# Reading a minibinder interface on the Rad25 helicase

A surface that mixes nonpolar side chains, charges and exposed backbone poses a chemical problem: covering the greasy parts is favorable, but polar groups stripped of water need new partners. Here that surface belongs to the helicase ATP-binding domain of the putative DNA 3'-5' helicase Rad25 from *Halobacterium salinarum*, and the partner is a 94-residue helical minibinder. All structures and changes in binding are predictions from a computational model, not measurements.

Target sequence: VDRFEDASAGVLVGPPGSGKTVAAMGALESVGGETLVLVPSRELATQWREELLANTSLTGDQIGEYHGGEKRVRPVTIATYQTAGMDRHRHVFDDREWGLIVYDEVHHIPAEVARRSASLQSKHRLGLTATPVREDDKEADIYTLVGRPI

Starting binder: QPPTAKERQEFGEEVIKKVEELARKEGVDVESPENIKFLFILFLFGEAYYEAKNTSPRLLRQFYEQLELLEKEPFAKGKDQEILLRLFKEILAQ

Structure prediction before any mutation:
Amino acid sequence: VDRFEDASAGVLVGPPGSGKTVAAMGALESVGGETLVLVPSRELATQWREELLANTSLTGDQIGEYHGGEKRVRPVTIATYQTAGMDRHRHVFDDREWGLIVYDEVHHIPAEVARRSASLQSKHRLGLTATPVREDDKEADIYTLVGRPI
Amino acid sequence: QPPTAKERQEFGEEVIKKVEELARKEGVDVESPENIKFLFILFLFGEAYYEAKNTSPRLLRQFYEQLELLEKEPFAKGKDQEILLRLFKEILAQ
């Protein structure tokens, strides 16, 4: 609560498993209003739903998925970048004042979503970015710098 | 007094407008999809800078730590992205 309210906008950079998702979930629980989570794939949307159910006080009817497989808007909505970029779906995102928008893997945001998102009304924005640098030694170096998995 | 969301967004937009203007002078195509993506990330950092600078020295230190991490990411290492990030940092230093 205190940490997120002190930093109501930002980008968390680091490798997968570095606690970025946990930090985003903490922010999500502390912020009032509706939350939009933007992800690059349906698989990540399902993973976000599962992690929210496991790690927050949210219930299944409070979490919606909005992508090719499902079109449900709830107090927390997880949408793919592809669907968010489609003109026929823009009303879902444009007609709301969001309490928080989370951009998972924000370095994959399509240009049309980036332009649209800069004009969306949201009280807080949080970008998450992590890529394995390569399948060579660089991934190991990133682990060393930000910490290792237990 | 903490900044409002409107103040943060306006600051981020103004910083990015300046980055785009200067980057064009260095030959960067600011309308390319890759550059639009990176400029959006810098916009988020601009909002974060404004919040941190107007909140506490602790948050400002965290901001610079995160900016340092961004600079090391492969997607930030392209020719255009290095120019955009340099200009962003120069504008913040003013």
């Amino acid at each position: 609560v205190d940490r997120f309210e002190d930093a109501s906008a930002g980008v968390l950079v680091g490798p997968p498993g570095s606690g970025k998702t946990v930090a985003a979930m903490g922010a999500l629980e502390s912020v009032g209003g509706e939350t939009l989570v933007l992800v690059p794939s349906r698989e990540l949307a399902t993973q976000w739903r599962e992690e929210l159910l496991a790690n927050t006080s949210l219930t299944g009817d409070q979490i919606g998925e909005y992508h090719g497989g499902e079109k449900r808007v709830r107090p927390v909505t997880i949408a793919t970048y592809q669907t968010a970029g489609m003109d026929r779906h823009r009303h879902v995102f444009d007609d709301r004042e969001w309490g928080l928008i989370v951009y998972d893997e924000v370095h994959h945001i399509p240009a049309e979503v980036a332009r649209r998102s800069a004009s969306l009304q949201s009280k807080h924005r949080l970008g998450l970015t992590a890529t394995p640098v390569r399948e060579d030694d660089k991934e190991a170096d990133i682990y060393t710098l930000v910490g290792r998995p237990i | 007094q903490p900044p409002t969301a409107k103040e943060r967004q306006e600051f981020g937009e103004e910083v990015i407008k300046k980055v785009e203007e200067l980057a064009r002078k260095e030959g960067v195509d600011v309308e390319s999809p890759e550059n639009i993506k990176f400029l959006f990330i810098l916009f988020l950092f601009g909002e974060a800078y404004y919040e941190a600078k107007n909140t506490s020295p602790r948050l400002l230190r965290q901001f610079y730590e995160q900016l340092e991490l961004l600079e090391k990411e492969p997607f930030a290492k392209g020719k255009d992205q290095e120019i955009l990030l340099r200009l962003f940092k120069e504008i913040l230093a003013q």

Every mutation is in the binder. Each variant is compared with the parent sequence, the best design so far, and its mutations carry forward only where stated.

## Contacts from helices 1 and 3

Q: Binder Q9, in helix 1, hydrogen-bonds to the backbone of target A118. What does Q9L do?

A: Predicted affinity is essentially unchanged. Leucine only grazes target A118 and R125, while binder E73 gains a hydrogen bond to the backbone of target T131. The original bond may be dispensable or offset.

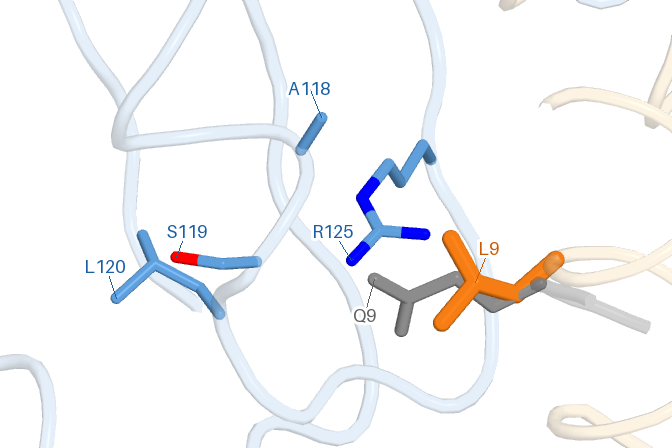
Q9L, with the old side chain gray, the new one orange, and target A118, S119, L120 and R125 blue. These views use one predicted model apiece and draw its polar contacts as dashes; the text counts only contacts that most of the models share.

Q: In helix 3, binder Q66 hydrogen-bonds to the backbone of target V13. How does Q66I fare?

A: Predicted affinity stays about level. Isoleucine rests against target I142, while contacts elsewhere with target A118, V13 and T129 disappear. The new nonpolar packing may balance the losses.

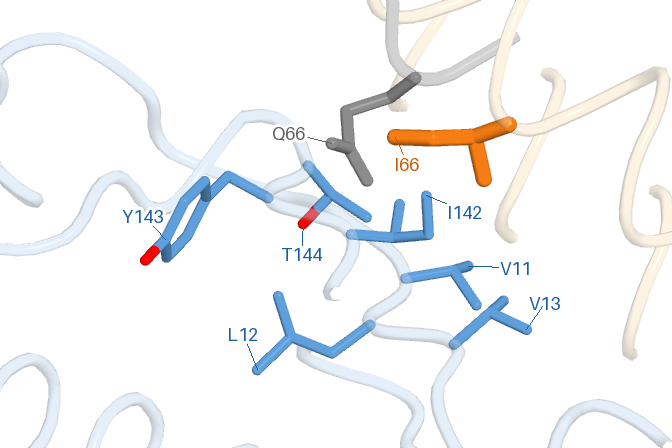
Q66I beside target V11, V13 and I142.

## Helix 2 and its surroundings

Q: Binder R8, in helix 1, hydrogen-bonds to the backbone of target K123. In helix 2, L44 contacts target V11, Y103 and R125, and binder A48 brushes target A9 and G10. What follows from R8K+L44D+A48M?

A: Predicted affinity falls sharply, and no reliable bound arrangement emerges. Burying aspartate in leucine's largely nonpolar site is a plausible cause, though the mutations are not tested separately.

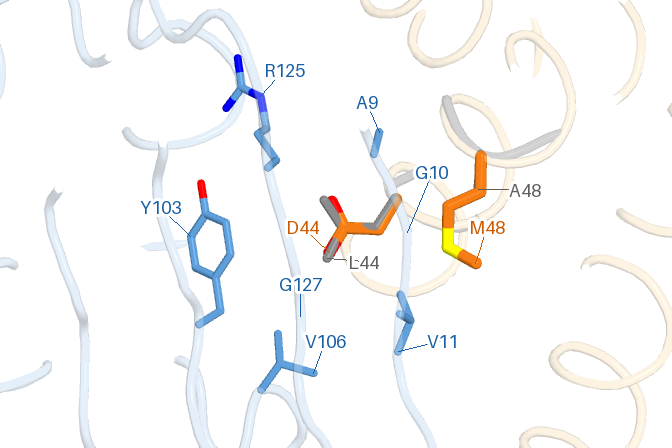
L44D and A48M laid onto the parent's pose, near target A9, V11, Y103 and R125.

Q: In helix 2, binder I36 touches target A111, and binder F40 nestles among target Y103, V106, I109, A114, S117 and A118. Binder loop residue E73 touches target V13. What about I36V+F40K+E73V?

A: Predicted affinity is far lower. The binder cannot be placed with confidence, so its new contacts are unknown. Exchanging a well-enclosed ring for charged lysine is the likeliest problem, but the other mutations may contribute.

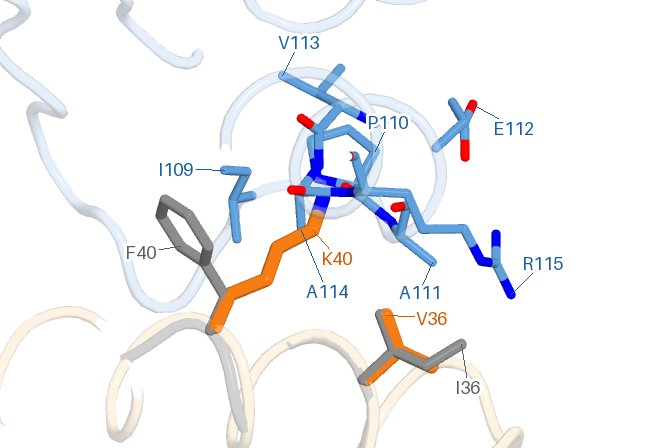
F40K and I36V overlaid on the parent's pose, with target I109, A111, A114 and R115.

Q: Binder A5, in helix 1, touches target K123; binder L44 meets target V11, Y103 and R125; and binder loop residue P74 skims target T131. What does A5W+L44W+P74V do?

A: Predicted affinity falls steeply, with no dependable model of the complex. Tryptophan may be too bulky for position 44, although the blame cannot be pinned on one mutation.

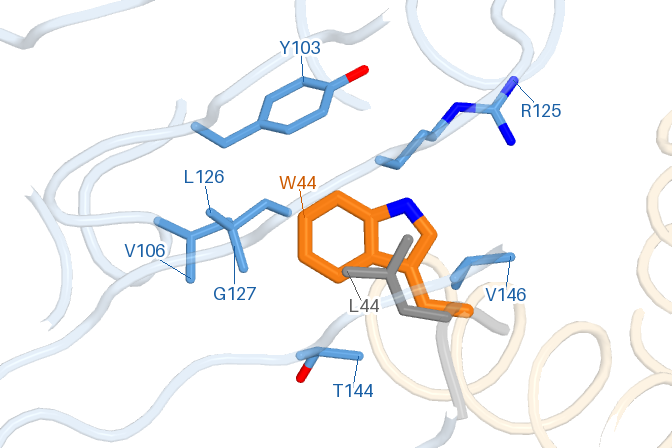
L44W with target Y103, V106, R125 and G127.

## Along helices 2 and 3

Q: Binder K37, in helix 2, lies against target I109. What happens with K37Q?

A: Predicted affinity rises, and K37Q enters the parent sequence. Glutamine sits against target H107 and I109 and hydrogen-bonds to the backbone of both. Its amide can donate and accept hydrogen bonds, which probably suits this loop better than lysine's donor-only tip.

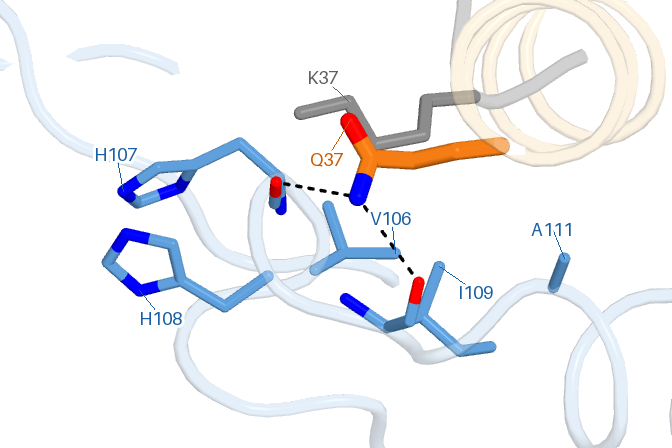
K37Q beside target H107, H108 and I109.

Q: Binder Q62, in helix 3, rests on target Y143. What is the effect of Q62K?

A: Predicted affinity hardly moves. Lysine makes only glancing contact with target T144 and L145, and binder L59 gains contact with target D6. The added charge appears to find no partner in this variant.

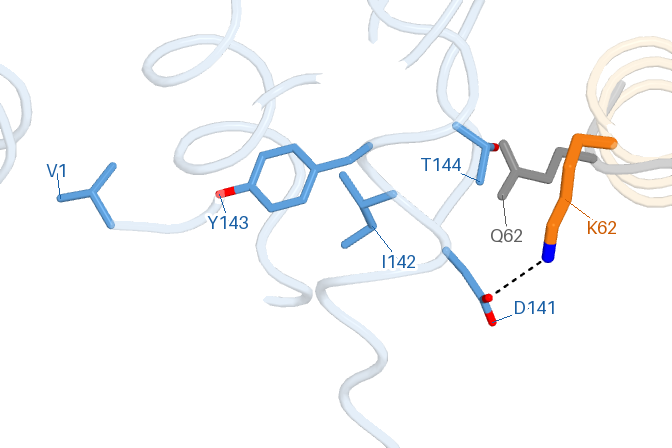
Q62K near target D141, Y143 and T144.

Q: Binder I36, in helix 2, contacts target A111. How does I36D compare?

A: Predicted affinity is lower. Aspartate still touches target A111 and forms a salt bridge with target R115, while binder F63 meets target L145. The ion pair probably fails to repay the cost of partly burying a carboxylate.

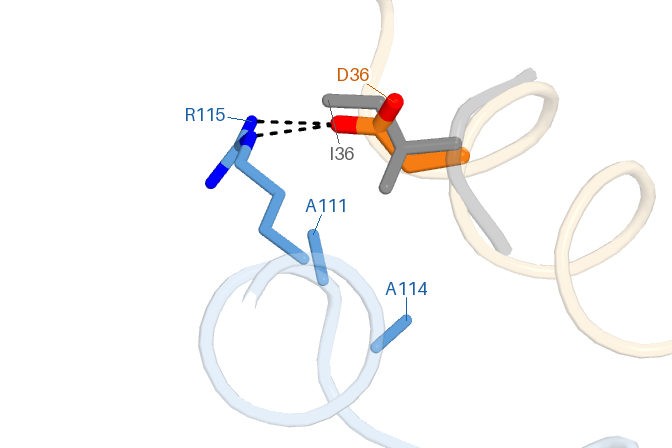
I36D with target A111, A114 and R115.

Q: Further along helix 2, binder I41 fits against target V106 and H107. What does I41R bring?

A: Predicted affinity falls a long way. Arginine keeps those neighbors and hydrogen-bonds to target T129, but binder L44 loses target V11, binder E73 loses target V13, and binder R8 approaches the like-charged target R125. A long, charged side chain here seems to disturb the surrounding fit.

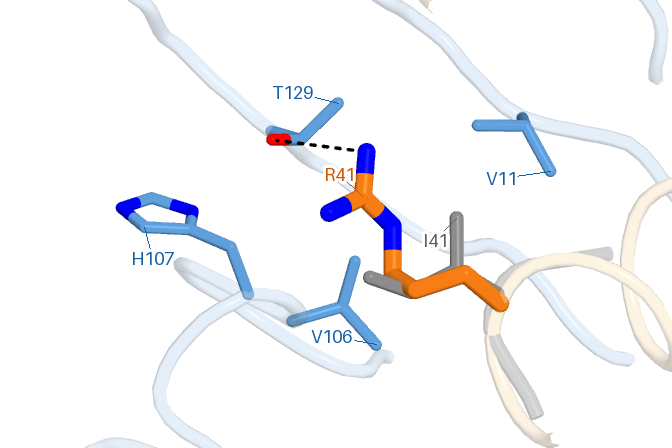
I41R among target V11, V106, H107 and T129.

Q: Binder F45, also in helix 2, lies on target V11. What is the result of F45Q?

A: Predicted affinity is higher, so F45Q joins K37Q in the parent sequence. Glutamine preserves the contact with target V11 and adds a hydrogen bond to its backbone. It likely satisfies a polar group on this strand, which phenylalanine cannot do.

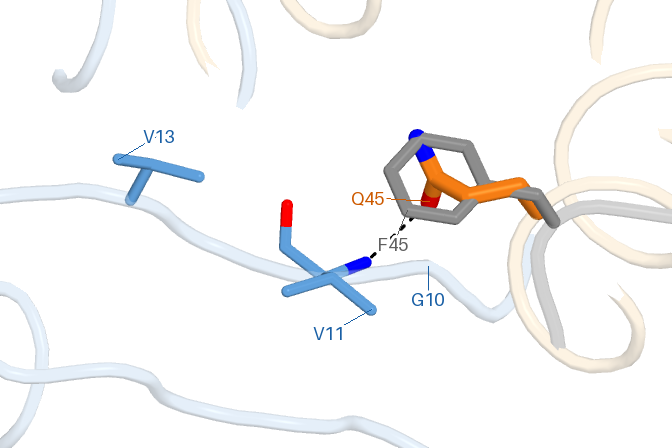
F45Q beside target G10, V11 and V13.

Q: In helix 3, binder E65 has no stable target contact, while Q66 hydrogen-bonds to the backbone of target V11. Binder Q66 and L69 both touch target V13. How does E65T+Q66M+L69H fare?

A: Predicted affinity falls. Methionine meets target V13, Y143 and T144, but neither binder T65 nor H69 holds a contact. Losing the backbone bond, the leucine packing or both could explain the result.

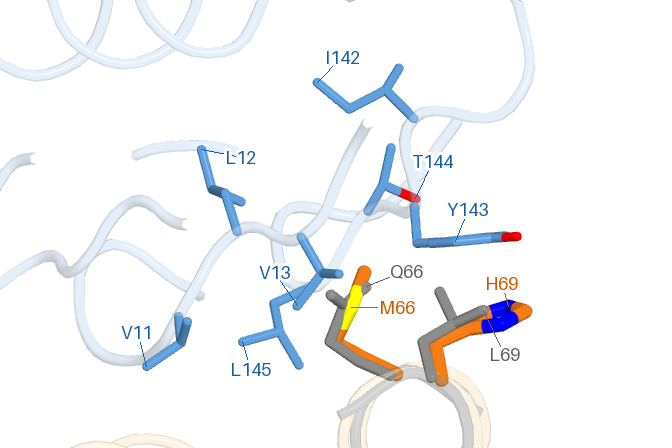
Q66M and L69H with target V11, V13, Y143 and T144.

Q: Binder A52, in helix 2, makes no lasting contact with the target. What does A52V change?

A: Predicted affinity is much the same. Valine just reaches target V146, probably burying too little surface to matter.

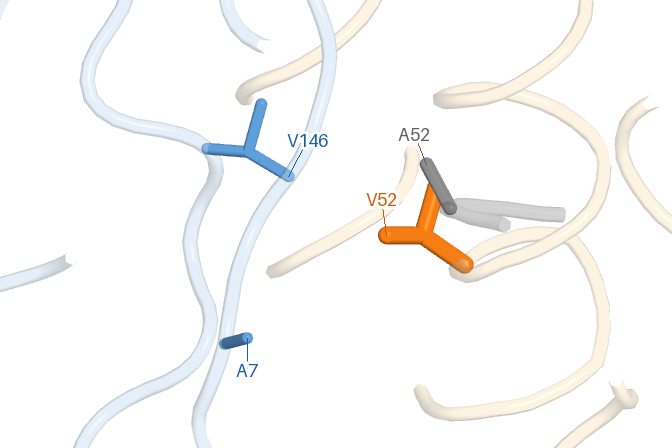
A52V near target A7 and V146.

## The loop after helix 3 and the middle of helix 2

Q: Binder loop residue F75 leans on target H107 and T129. What follows from F75Y?

A: Predicted affinity holds roughly steady. Tyrosine retains the packing and hydrogen-bonds to target T129, and binder E73 bonds to the backbone of target T131. These bonds may merely replace similar ones to water.

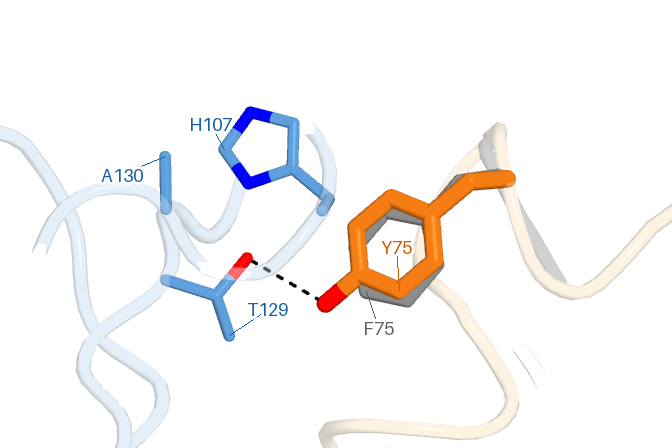
F75Y beside target H107, T129 and A130.

Q: Binder I41 sits against target V106 and H107. What about I41Y?

A: Predicted affinity is much lower. Tyrosine keeps only target V106, and the binder shifts. Contacts form with target T144, V146 and G147, but binder A5 leaves target K123, and target V11 loses both its packing with binder L44 and its hydrogen bond to binder Q45. As with arginine, the site seems too tight for a larger residue.

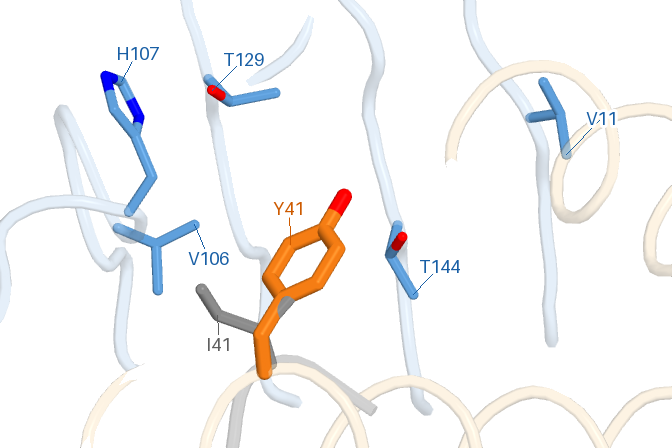
I41Y with target V11, V106, H107 and T144.

Q: Binder L44 contacts target V11, Y103 and R125. How does L44M compare?

A: Predicted affinity falls. Methionine has the same neighbors, while target R125 gains contact with binder F43 and loses its hydrogen bond to binder Q9. The contacts offer no clear explanation, though leucine's branched, less flexible shape may fit better.

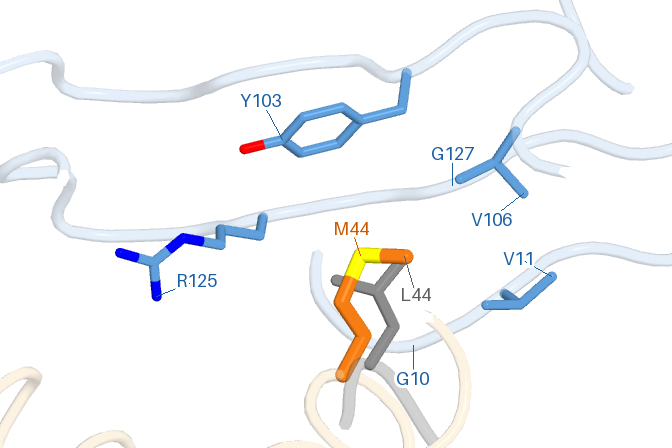
L44M among target V11, Y103 and R125.

Q: Binder E73, in the loop, touches target V13 and T131 and hydrogen-bonds to the latter. What does E73Q do?

A: There is little change in predicted affinity. Glutamine keeps only the contact with target V13, suggesting that neither the charge nor the hydrogen bond contributes much.

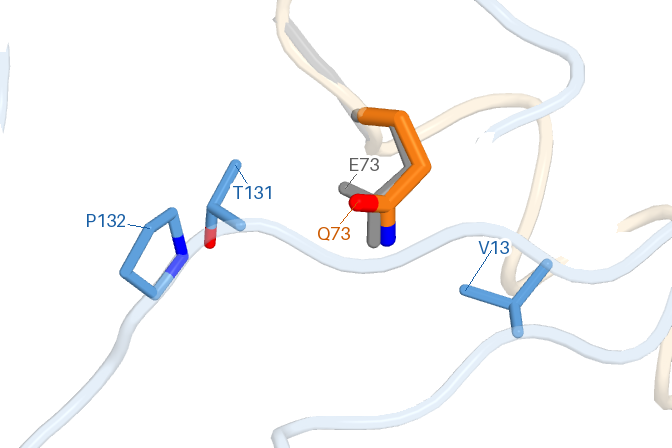
E73Q near target V13, T131 and P132.

## The flanks of the interface

Q: Binder Q9 now hydrogen-bonds to target R125, binder I36 touches target A111 and R115, and binder A52 has no regular partner. What is the effect of Q9Y+I36L+A52Y?

A: Predicted affinity remains about the same. Binder Y9 lies against target A118 and R125 and bonds to the former's backbone. Leucine touches only target A111, and binder Y52 bonds to the backbone of target S8 and A9. The mutations may each be neutral, or their effects may cancel.

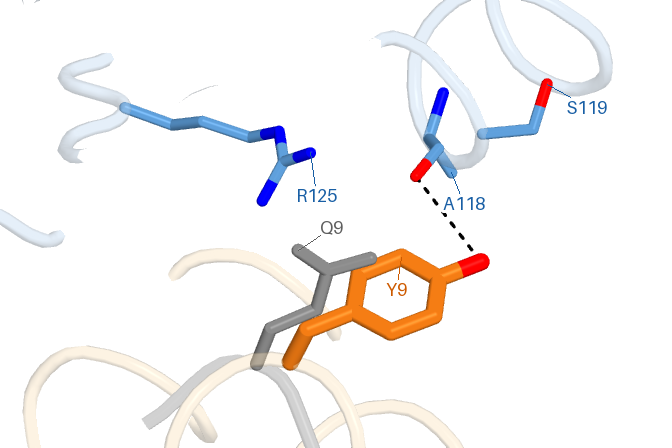
Q9Y beside target A118, S119 and R125.

Q: Binder R8 hydrogen-bonds to the backbone of target K123; binder E47, in helix 2, forms a salt bridge with target R125; and binder Q62 now grazes target T144 and L145. What happens with R8K+E47R+Q62K?

A: Predicted affinity rises, and all three mutations are kept. Binder K8 preserves the backbone bond. Binder R47 bonds to the backbone of target S122 and K123 and lies against target R125 despite their like charges. Binder K62 forms salt bridges with target E5 and D6. Elsewhere, binder E31, F43 and E51 gain contacts with target R115, R125 and S8, respectively.

The new polar contacts plausibly outweigh the repulsion, but no single mutation can take the credit. Q62K alone makes little difference in an earlier parent sequence, where it forms no salt bridge.

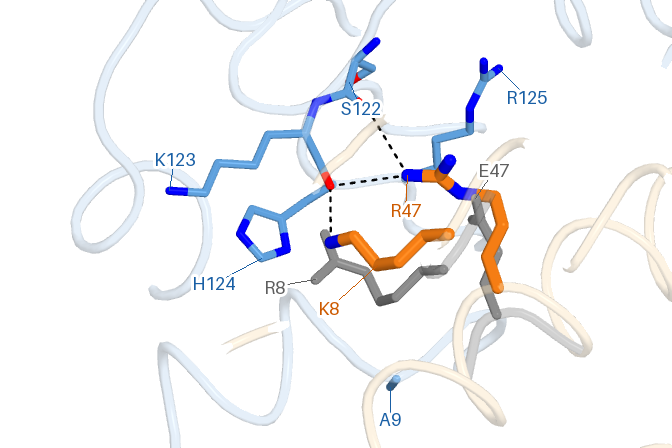
E47R and R8K with target S122, K123, H124 and R125.

## The whole interface

The best design overall carries R8K+K37Q+F45Q+E47R+Q62K. Its predicted affinity is far higher than that of the starting binder, and its interface is modelled with confidence.

Final binder: QPPTAKEKQEFGEEVIKKVEELARKEGVDVESPENIQFLFILFLQGRAYYEAKNTSPRLLRKFYEQLELLEKEPFAKGKDQEILLRLFKEILAQ

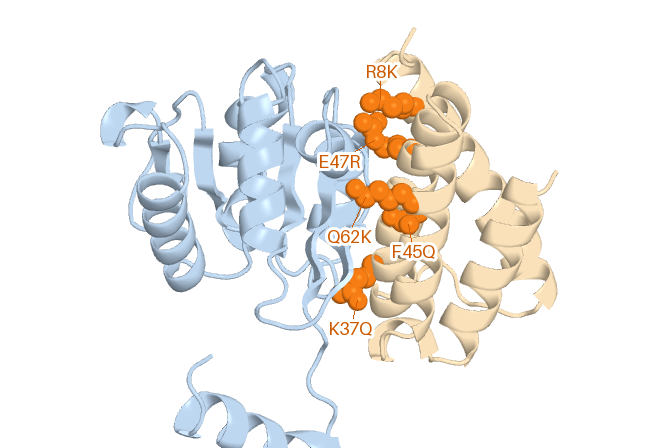
The final complex, with the target pale blue, the binder pale orange, and side chains that differ from the start as orange spheres.

The predictions favor a closely fitted nonpolar core on binder helix 2: phenylalanine at 40 among target Y103, V106, I109 and A114, isoleucine at 41 against target V106 and H107, and leucine at 44 against target V11, Y103 and R125. A nonpolar residue is preferred to aspartate at 36.

Around that core, they favor polar side chains that reach the target's backbone, most clearly glutamine at binder positions 37 and 45. Lysine at 8, arginine at 47 and lysine at 62 are favored as a set, engaging the target's K123 loop and its acidic E5 and D6. Binder positions 9, 52, 73 and 75 appear more forgiving.

The predictions argue against enlarging binder residue 41 or putting methionine at 44. Less directly, the combined variants warn against charge at 40 or 44, tryptophan at 44, and giving up the backbone bond at 66 together with the packing at 69. An extra hydrogen bond or salt bridge is not expected to help if it costs the core its fit.